# An antibody Fv against an ArsR family transcriptional regulator

The target, an ArsR family transcriptional regulator: MSASEPLRQETNERGTWDDVRDLPPSAKLVAKVLEYNDTMTQQQLADETLLPSRTVRYALNRLDEENVIDSRFSFSDARKRLYSLDIQS

The starting Fv: VH: QVQLVQSGAEVKKPGASVKVSCKASGYTSTDNDYHWVRQAPGQGLEWMGRIIDETGRTKYAPRLQDRVTMTRDTSTSTVYMELSSLRSEDTAVYYCARLEVGEEGVMIYWGQGTTVTVSS VL: DVVMTQSPLSLPVTLGQPASISCKSSQSLFSKKGGNMLNWFQQRPGQSPRRLIYEASKRASGVPDRFSGSGSGTDFTLKISRVEAEDVGVYYCMQDLHKPITFGQGTRLEIK

The predicted pose of the binder on its target:
Amino acid sequence: MSASEPLRQETNERGTWDDVRDLPPSAKLVAKVLEYNDTMTQQQLADETLLPSRTVRYALNRLDEENVIDSRFSFSDARKRLYSLDIQS
Amino acid sequence: QVQLVQSGAEVKKPGASVKVSCKASGYTSTDNDYHWVRQAPGQGLEWMGRIIDETGRTKYAPRLQDRVTMTRDTSTSTVYMELSSLRSEDTAVYYCARLEVGEEGVMIYWGQGTTVTVSS
Amino acid sequence: DVVMTQSPLSLPVTLGQPASISCKSSQSLFSKKGGNMLNWFQQRPGQSPRRLIYEASKRASGVPDRFSGSGSGTDFTLKISRVEAEDVGVYYCMQDLHKPITFGQGTRLEIK
């Protein structure tokens, strides 16, 4: 079942740790590594989690669906996308 | 290379909305981010938010999040920023900025700015 | 929000002389994996902003080597070794490690 479309004002509501609770172990590991670090590339996440790159990409997609991470190019010249935790405490 | 052309100046009354466009020309991909930054007269720069072109996902400055909406149309390489419930303090020049990866790092392209004046 | 404090706010300089601008942040801008996420922008009169420095100390493409950045953590400096007439404008520091992105108040550089 697809989620209902959010109200315009609700499009920026961040997810919570409860939204991570039912995700696969790989997504939980990626979320925790992001919690201990400020911002990381996909390759840095693979290095830190010891997960295959494909698994990290999958985990990031799952976390993104729950609105608990931020993905961005940085003005500070990251040559790759940076990922960071963006979770409601 | 890439040029960003913003829509023209707007004069609005308090309580109205404004929608500013930012069109990229030249060869482009969807692997980029667009930011909106505004500058009130005689003041510094204020970050408003960002939209990821590929996914349409947005993040907004908390002070503006209940009044700002950013959207994009990838088929026309255009992004939009709409600010509702306008107040006099929203009078500013609104800039779009496009971030994308180039051979020597992230390239930043700025629009020319769009003046929005809110007055009764 | 991370507060970015610039000094001086007004900087009159004689042509050919050096200029230095300080930026202090209310929180560390150092990322273990990304370095110091501090940028410097120049805004010439009537123009859009232009990035000069990224990662505290790296010059953006096309920026003259008379511009340099230094610092780490919470204290950063932009230096212009020899000010030229085209350097007139307002200089902003900006951080993009912490949400939301925030700018300093700006430093107006003028030729006296």

Antibody residues carry the prefix H: or L: for the heavy or light chain and are numbered sequentially along each chain. Residues without a prefix belong to the target. All structures and changes in binding described here come from calculation, not experiment.

The site centres on a target strand and loop running from Asp70 to Arg81. In the starting model, Phe75 sits between the variable domains, surrounded by H:His35, H:Leu99, H:Ile108, L:Phe41 and L:Met94. Phe73 lies against CDR-H1 and CDR-H3. CDR-H2 reaches Asp64, Asp70 and Asp86, while CDR-L1 meets the surface around Met40 and Gln44.

## The heavy-chain loops and the target's central loop

The first candidate, H:V101E in CDR-H3, is predicted to bind better than the starting design. Valine rests against Phe73; glutamate keeps that contact and adds a salt bridge to Lys80, while H:Val106 also meets Phe73. The position seems to suit a side chain with a nonpolar stem and an acidic tip. This candidate becomes the working design.

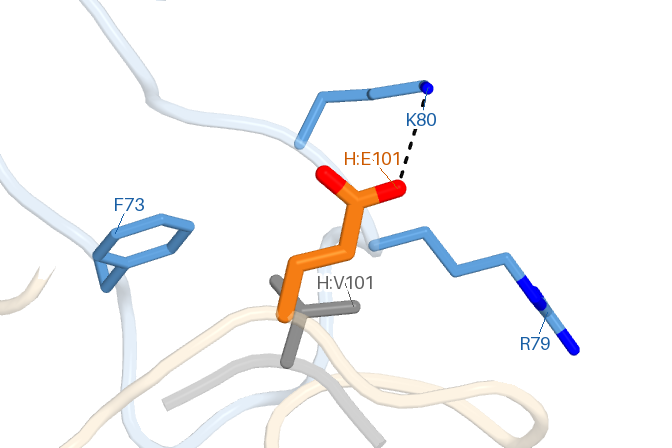
H:V101E with target Phe73, Arg79 and Lys80, showing the old side chain in gray, the new one in orange and target residues in blue. These views use one predicted model apiece and draw its polar contacts as dashes; the description keeps to bonds found in a majority of the models.

Proline at the same position, H:E101P, is disfavored by the calculation. Its ring still touches Phe73 but cannot pair with Lys80, which suggests that the charge matters. Glutamate stays.

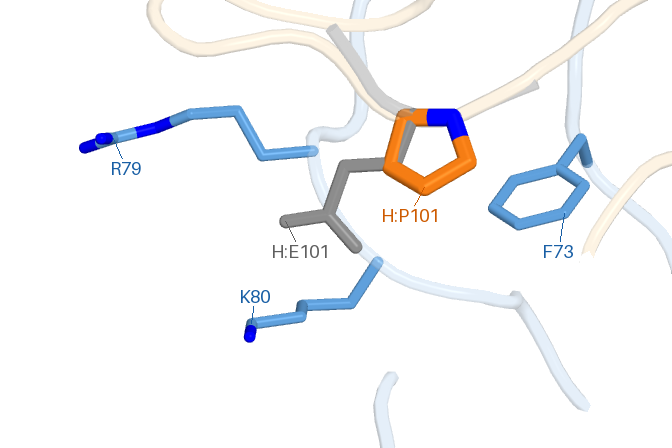
H:E101P beside target Phe73, Arg79 and Lys80.

Pairing H:N32F in CDR-H1 with L:Y54R in the framework leaves predicted affinity about the same. H:Phe32, like the asparagine, only grazes Phe73 and Arg81. L:Arg54 lies against Ser76 and Ala78 but lacks the tyrosine's hydrogen bond to Asp77, and no salt bridge takes its place. Gains and losses elsewhere may offset each other. Neither replacement is kept.

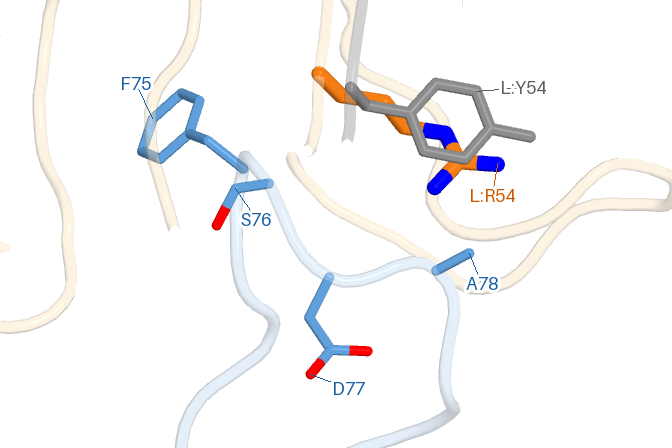
L:Y54R with target Phe75, Ser76, Asp77 and Ala78.

With H:D33N in CDR-H1, predicted affinity is far lower. Aspartate forms a hydrogen bond to the Phe73 backbone and a salt bridge to Arg81. Asparagine, almost the same size but neutral, keeps neither, and the bridge from H:Glu101 to Lys80 also disappears. The carboxylate appears to anchor this region, and it is retained.

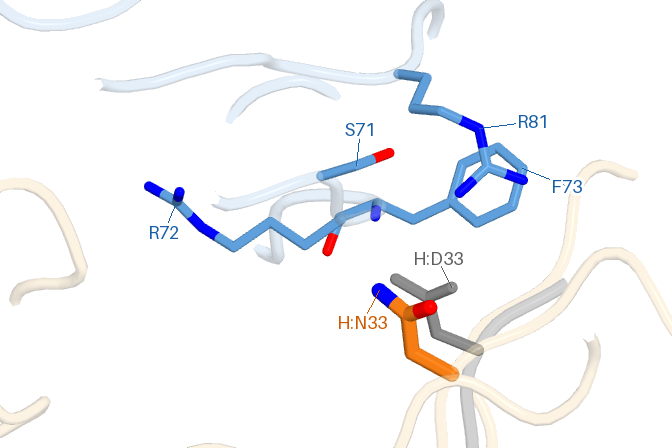
H:D33N among target Ser71, Arg72, Phe73 and Arg81.

## CDR-H2 and the light-chain loops

The candidate carrying H:R57K and L:M37F is favored by the calculation. In CDR-H2, lysine preserves the arginine's salt bridge to Asp64 and its hydrogen bonds to Asn67 and the Asp64 backbone, without the close approach to positively charged Arg8. In CDR-L1, methionine touches Ser76, whereas phenylalanine also reaches Thr39, Asp77 and Leu82. Reduced repulsion, broader packing or both could be responsible. Both replacements enter the working design.

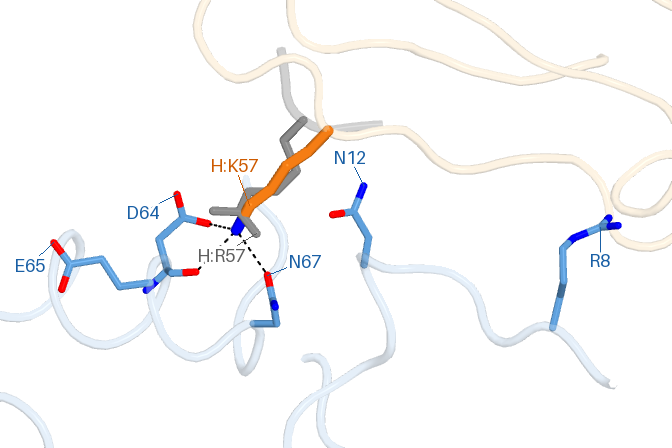
H:R57K with target Arg8, Asn12, Asp64, Glu65 and Asn67.

Together, H:N32E, L:S31H and L:D96I make the Fv much less likely to bind, by the model. No reliable arrangement of the complex emerges, so only the old contacts offer clues. H:Asn32 is marginal and L:Ser31 touches Asp38, but L:Asp96 in CDR-L3 forms hydrogen bonds with Arg72, Ser74 and the Phe75 backbone. Losing its polar side chain is a plausible cause, though not an isolated one. The set is dropped.

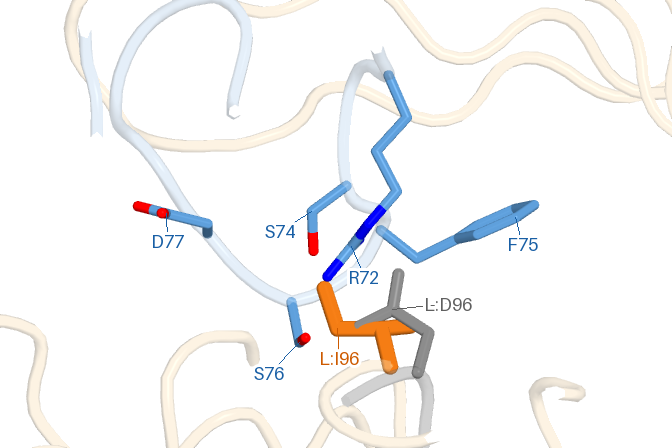
L:D96I laid onto the earlier design's pose, with target Arg72, Ser74, Phe75, Ser76 and Asp77.

For H:I52R, H:I108V and L:G34F in combination, predicted affinity is higher. Where glycine makes no lasting contact, L:Phe34 spreads across Thr39, Met40, Thr41, Gln44 and Leu82. H:Arg52 exchanges the isoleucine's packing against Ser71 for a hydrogen bond and lies along Arg81 despite their like charges. H:Val108 keeps the contact with Phe75. The newly covered surface under CDR-L1 is an attractive explanation, but the contributions cannot be separated. All three are carried forward.

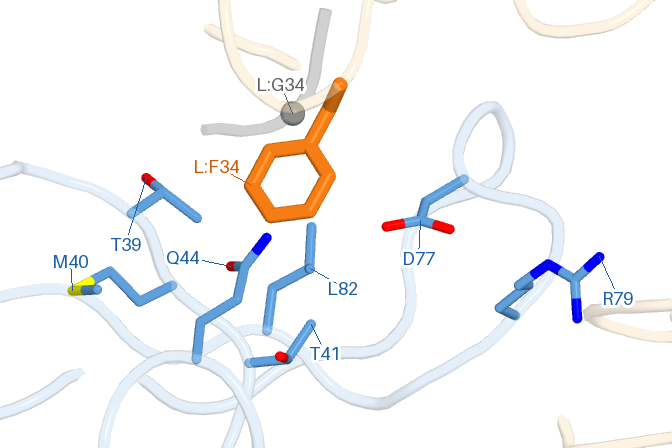
L:G34F with target residues including Thr39, Met40, Thr41, Gln44 and Leu82.

## CDR-H3, CDR-L3 and their neighbours

A candidate with H:R52E, H:E101L and H:V106I is predicted to bind worse. H:Glu52 gains a salt bridge to Arg81 but gives up the hydrogen bond to Ser71. H:Leu101 touches Phe73 and Arg79 and cannot bridge to Lys80, while H:Ile106 adds contact with Asp77. A salt bridge between L:Asp96 and Arg72 is also lost. The new charge pair apparently fails to compensate, and the working design stands.

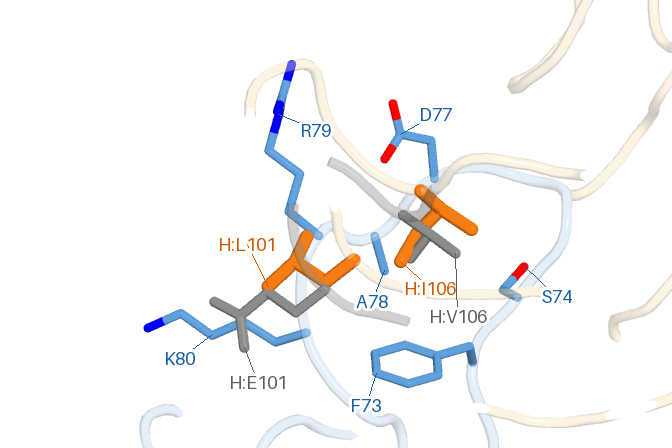
H:V106I and H:E101L with target Phe73, Asp77, Arg79 and Lys80.

On its own, H:V106I is predicted to be harmless but no real help. Isoleucine retains the valine's contacts with Phe73 and Arg79 and reaches Asp77, to which its backbone forms a hydrogen bond, while H:Glu101 loses its packing against Lys80. Valine stays. The preceding candidate's decline therefore probably involves H:R52E, H:E101L or both.

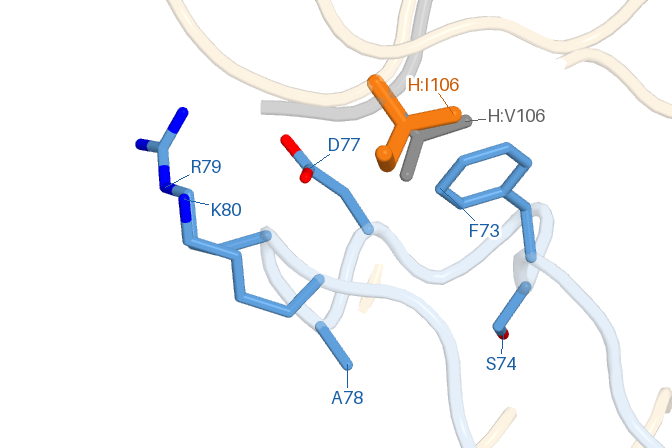
H:V106I near target Phe73, Asp77, Arg79 and Lys80.

The combination of H:V108W, L:L97W and L:K99R is strongly disfavored by the calculation. H:Trp108 still meets Phe75 and L:Trp97 reaches Thr39, but L:Arg99 loses the lysine's salt bridge to Asp86 and sits near the like charge of Arg72. The Fv shifts on the target, and H:Asp33 loses its bond to the Phe73 backbone. Crowding around Phe75 and poorer charge pairing may both contribute. None is adopted.

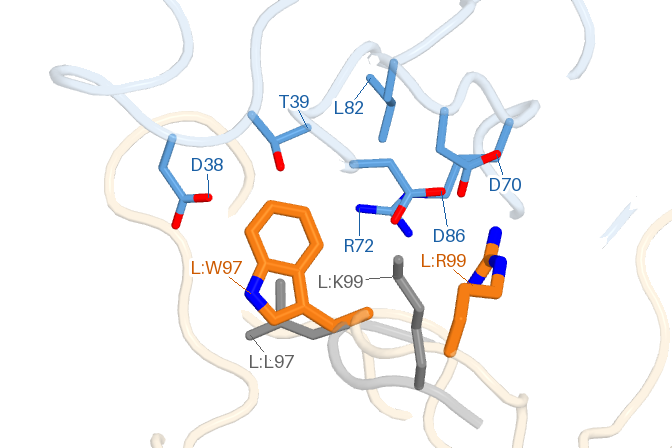
L:L97W and L:K99R with target residues including Thr39, Arg72 and Asp86.

Tried in the present working design, H:E101P is again predicted to be harmful. Proline keeps only the Phe73 contact, whereas glutamate both lies along Lys80 and pairs with its charge. The same result in two backgrounds supports a role for that pairing, although proline may also constrain the loop. Glutamate remains.

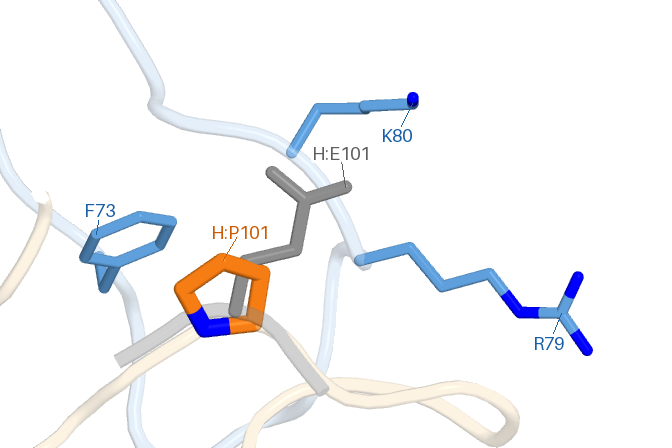
H:E101P with target Phe73, Arg79 and Lys80.

With H:K59H, H:L99N and L:D96T, the Fv is far less likely to bind, by the model, and cannot be placed on the target with confidence. In the working design, H:Lys59 bridges to Asp86, H:Leu99 lies against Phe73, Ser74 and Phe75, and L:Asp96 pairs with Arg72. The replacements remove charged partners and make a central nonpolar position polar, any of which could matter. They are discarded.

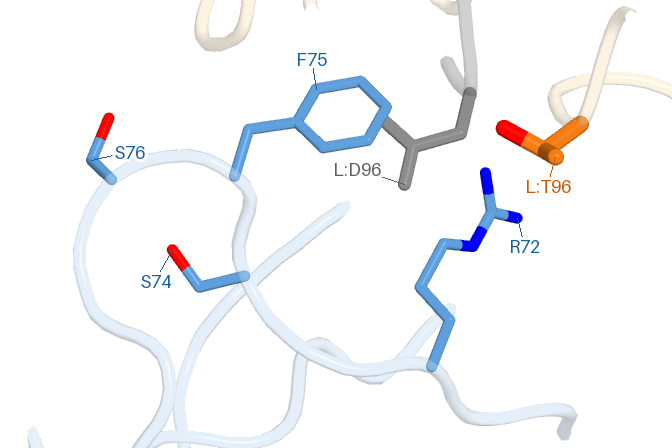
L:D96T with target Arg72, Ser74, Phe75 and Ser76.

The single replacement H:G105V in CDR-H3 lowers predicted affinity. Direct contacts do not explain this, since glycine only brushes Arg79 and valine makes no consistent contact. Elsewhere, H:Glu101 loses packing against Lys80 and L:Asp96 loses its bridge to Arg72. Glycine may permit a loop shape that the branched valine resists, and it is kept.

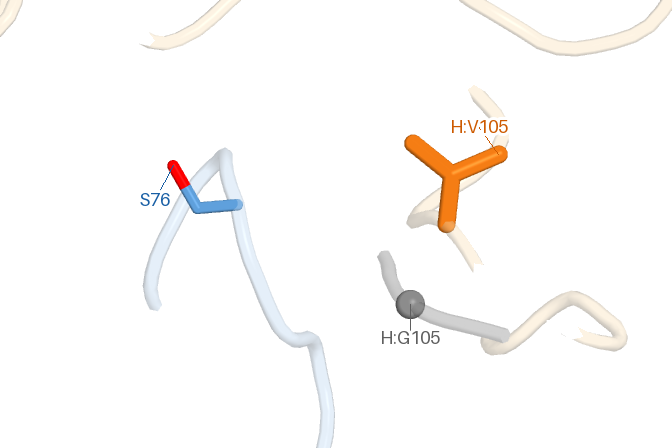
H:G105V with target Ser76, the old binder laid onto the new pose.

## The Phe75 pocket and its flanks

Introducing H:H35F with H:R52E gives a candidate predicted to bind much worse. H:Phe35 touches Phe75, as the histidine does. H:Glu52 keeps the Ser71 hydrogen bond and pairs with Arg81, which looks locally favorable. However, the Fv moves, and H:Lys57 loses its packing against Asp64 and its hydrogen bond to that residue's backbone. The repositioning may outweigh the local gain, though which replacement causes it is unclear. Both are set aside.

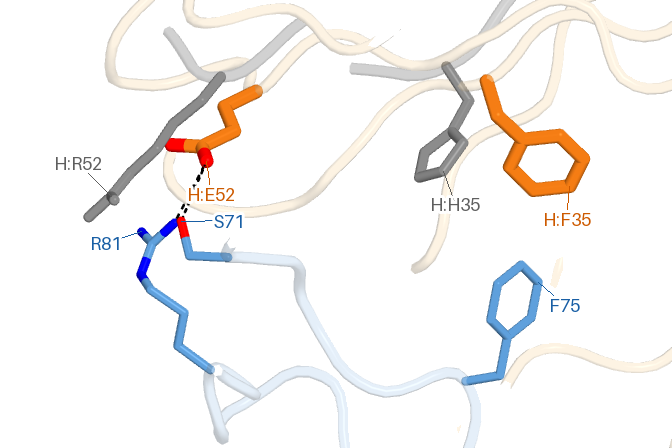
H:R52E and H:H35F with target Ser71, Phe75 and Arg81.

By itself, H:L99F in CDR-H3 is predicted to be very harmful. Phenylalanine meets the same residues as leucine, Phe73, Ser74 and Phe75, so local contacts say little about the cause. Farther away, L:Asp96 loses its Arg72 salt bridge and H:Tyr60 its contact with Asn12. The larger, rigid ring may fit poorly at the centre and disturb its surroundings. Leucine stays.

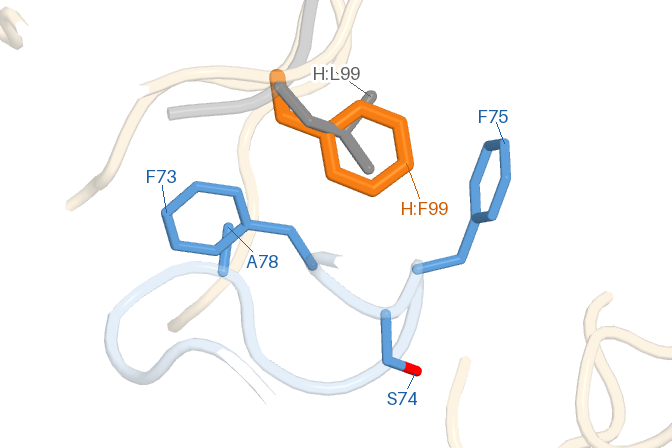
H:L99F among target Phe73, Ser74, Phe75 and Ala78.

When H:L99F is joined by the reversions L:F34G and L:F37M, predicted affinity is also far below that of the working design. L:Gly34 vacates the patch around Thr39 and Leu82, and L:Met37 touches Ser76 in place of Ser74 and Leu82. H:Glu101 loses Lys80, and H:Val108 loses Phe75. Because H:L99F alone is so disfavored, the cost of the reversions cannot be judged. The working design is unchanged.

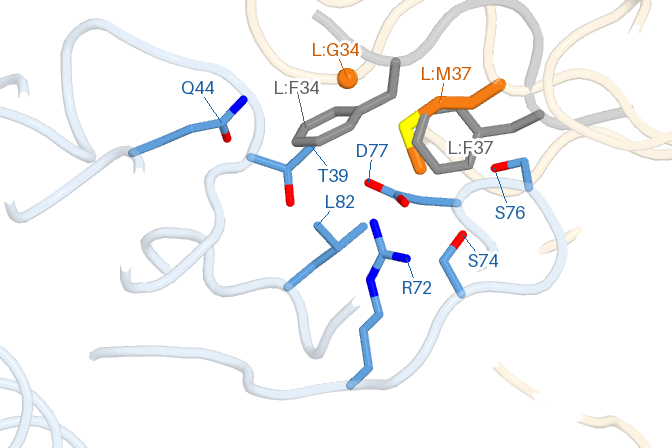
L:F37M and L:F34G with target residues including Thr39, Gln44, Ser74, Ser76 and Leu82.

The set H:R50H, H:R52Y and H:E100Y is disfavored by the calculation. H:His50 remains against Arg72 but lacks the arginine's salt bridge to Asp70 and hydrogen bond to the Ser71 backbone. H:Tyr52 touches Phe73 and Arg81 without bonding to Ser71, and H:Tyr100, like the glutamate, scarcely reaches the target. The Fv shifts, and H:Asp31 and H:Asp33 lose their bridges to Arg81. Aromatic packing seems a poor substitute for this polar network, and the set is not kept.

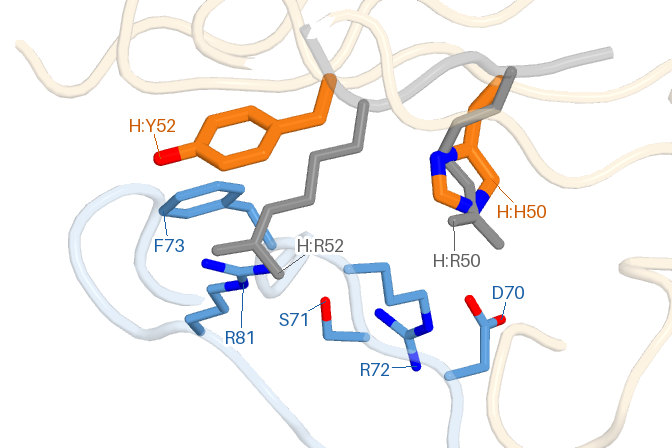
H:R50H and H:R52Y with target Asp70, Ser71, Arg72, Phe73 and Arg81.

A candidate combining H:D33G, H:E104Y and L:F37Y is much less likely to bind, by the model. It yields no dependable structure of the complex. Glycine removes the H:Asp33 carboxylate that engages Phe73 and Arg81, a likely cause given the result for asparagine. L:Tyr37 adds a hydroxyl to a ring that lies against Ser74 and Leu82 in the working design, while H:Glu104 has no stable contact to lose. These replacements are dropped.

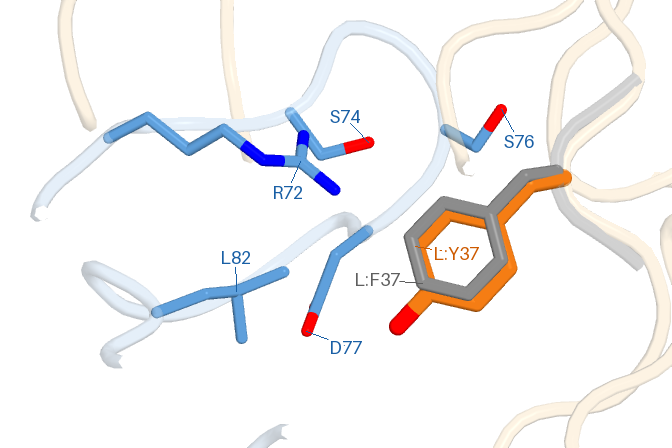
L:F37Y laid onto the earlier design's pose, with target Arg72, Ser74, Ser76, Asp77 and Leu82.

## The whole interface

The best design overall carries H:I52R, H:R57K, H:V101E, H:I108V, L:G34F and L:M37F. It is predicted to bind far better than the starting Fv, and its interface is modelled with confidence.

Its sequence: VH: QVQLVQSGAEVKKPGASVKVSCKASGYTSTDNDYHWVRQAPGQGLEWMGRIRDETGKTKYAPRLQDRVTMTRDTSTSTVYMELSSLRSEDTAVYYCARLEEGEEGVMVYWGQGTTVTVSS VL: DVVMTQSPLSLPVTLGQPASISCKSSQSLFSKKFGNFLNWFQQRPGQSPRRLIYEASKRASGVPDRFSGSGSGTDFTLKISRVEAEDVGVYYCMQDLHKPITFGQGTRLEIK

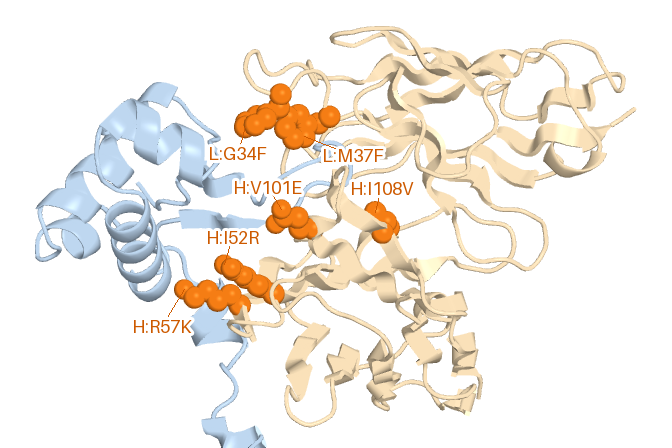
The whole final complex, with the target in pale blue, the binder in pale orange and side chains that differ from the start as orange spheres.

At the centre, the predictions favor a pocket for Phe75 lined by H:His35, H:Leu99, H:Val108, L:Phe41 and L:Met94. Modest aliphatic side chains suit H:99 and H:108. At the edge there appears to be more room: phenylalanines at L:34 and L:37 cover the surface around Thr39 and Leu82, although each is favored only as part of a combination.

Around the pocket, the predictions favor specific polar partners. The clearest cases, supported by single replacements, are aspartate at H:33 for Arg81 and the Phe73 backbone, and glutamate at H:101 for Lys80. Combined replacements suggest keeping aspartate at L:96 for Arg72 and Ser74, arginines at H:50 and H:52 along Asp70 and Ser71, lysine at H:57 for Asp64, and lysines at H:59 and L:99 for Asp86.

The calculations argue against neutralizing the acidic anchors, placing proline at H:101 or valine at H:105, and adding aromatic bulk to the pocket, most clearly at H:99. A new contact or salt bridge is not enough in itself: the favored candidates add contacts while keeping the established hold on the target's central loop.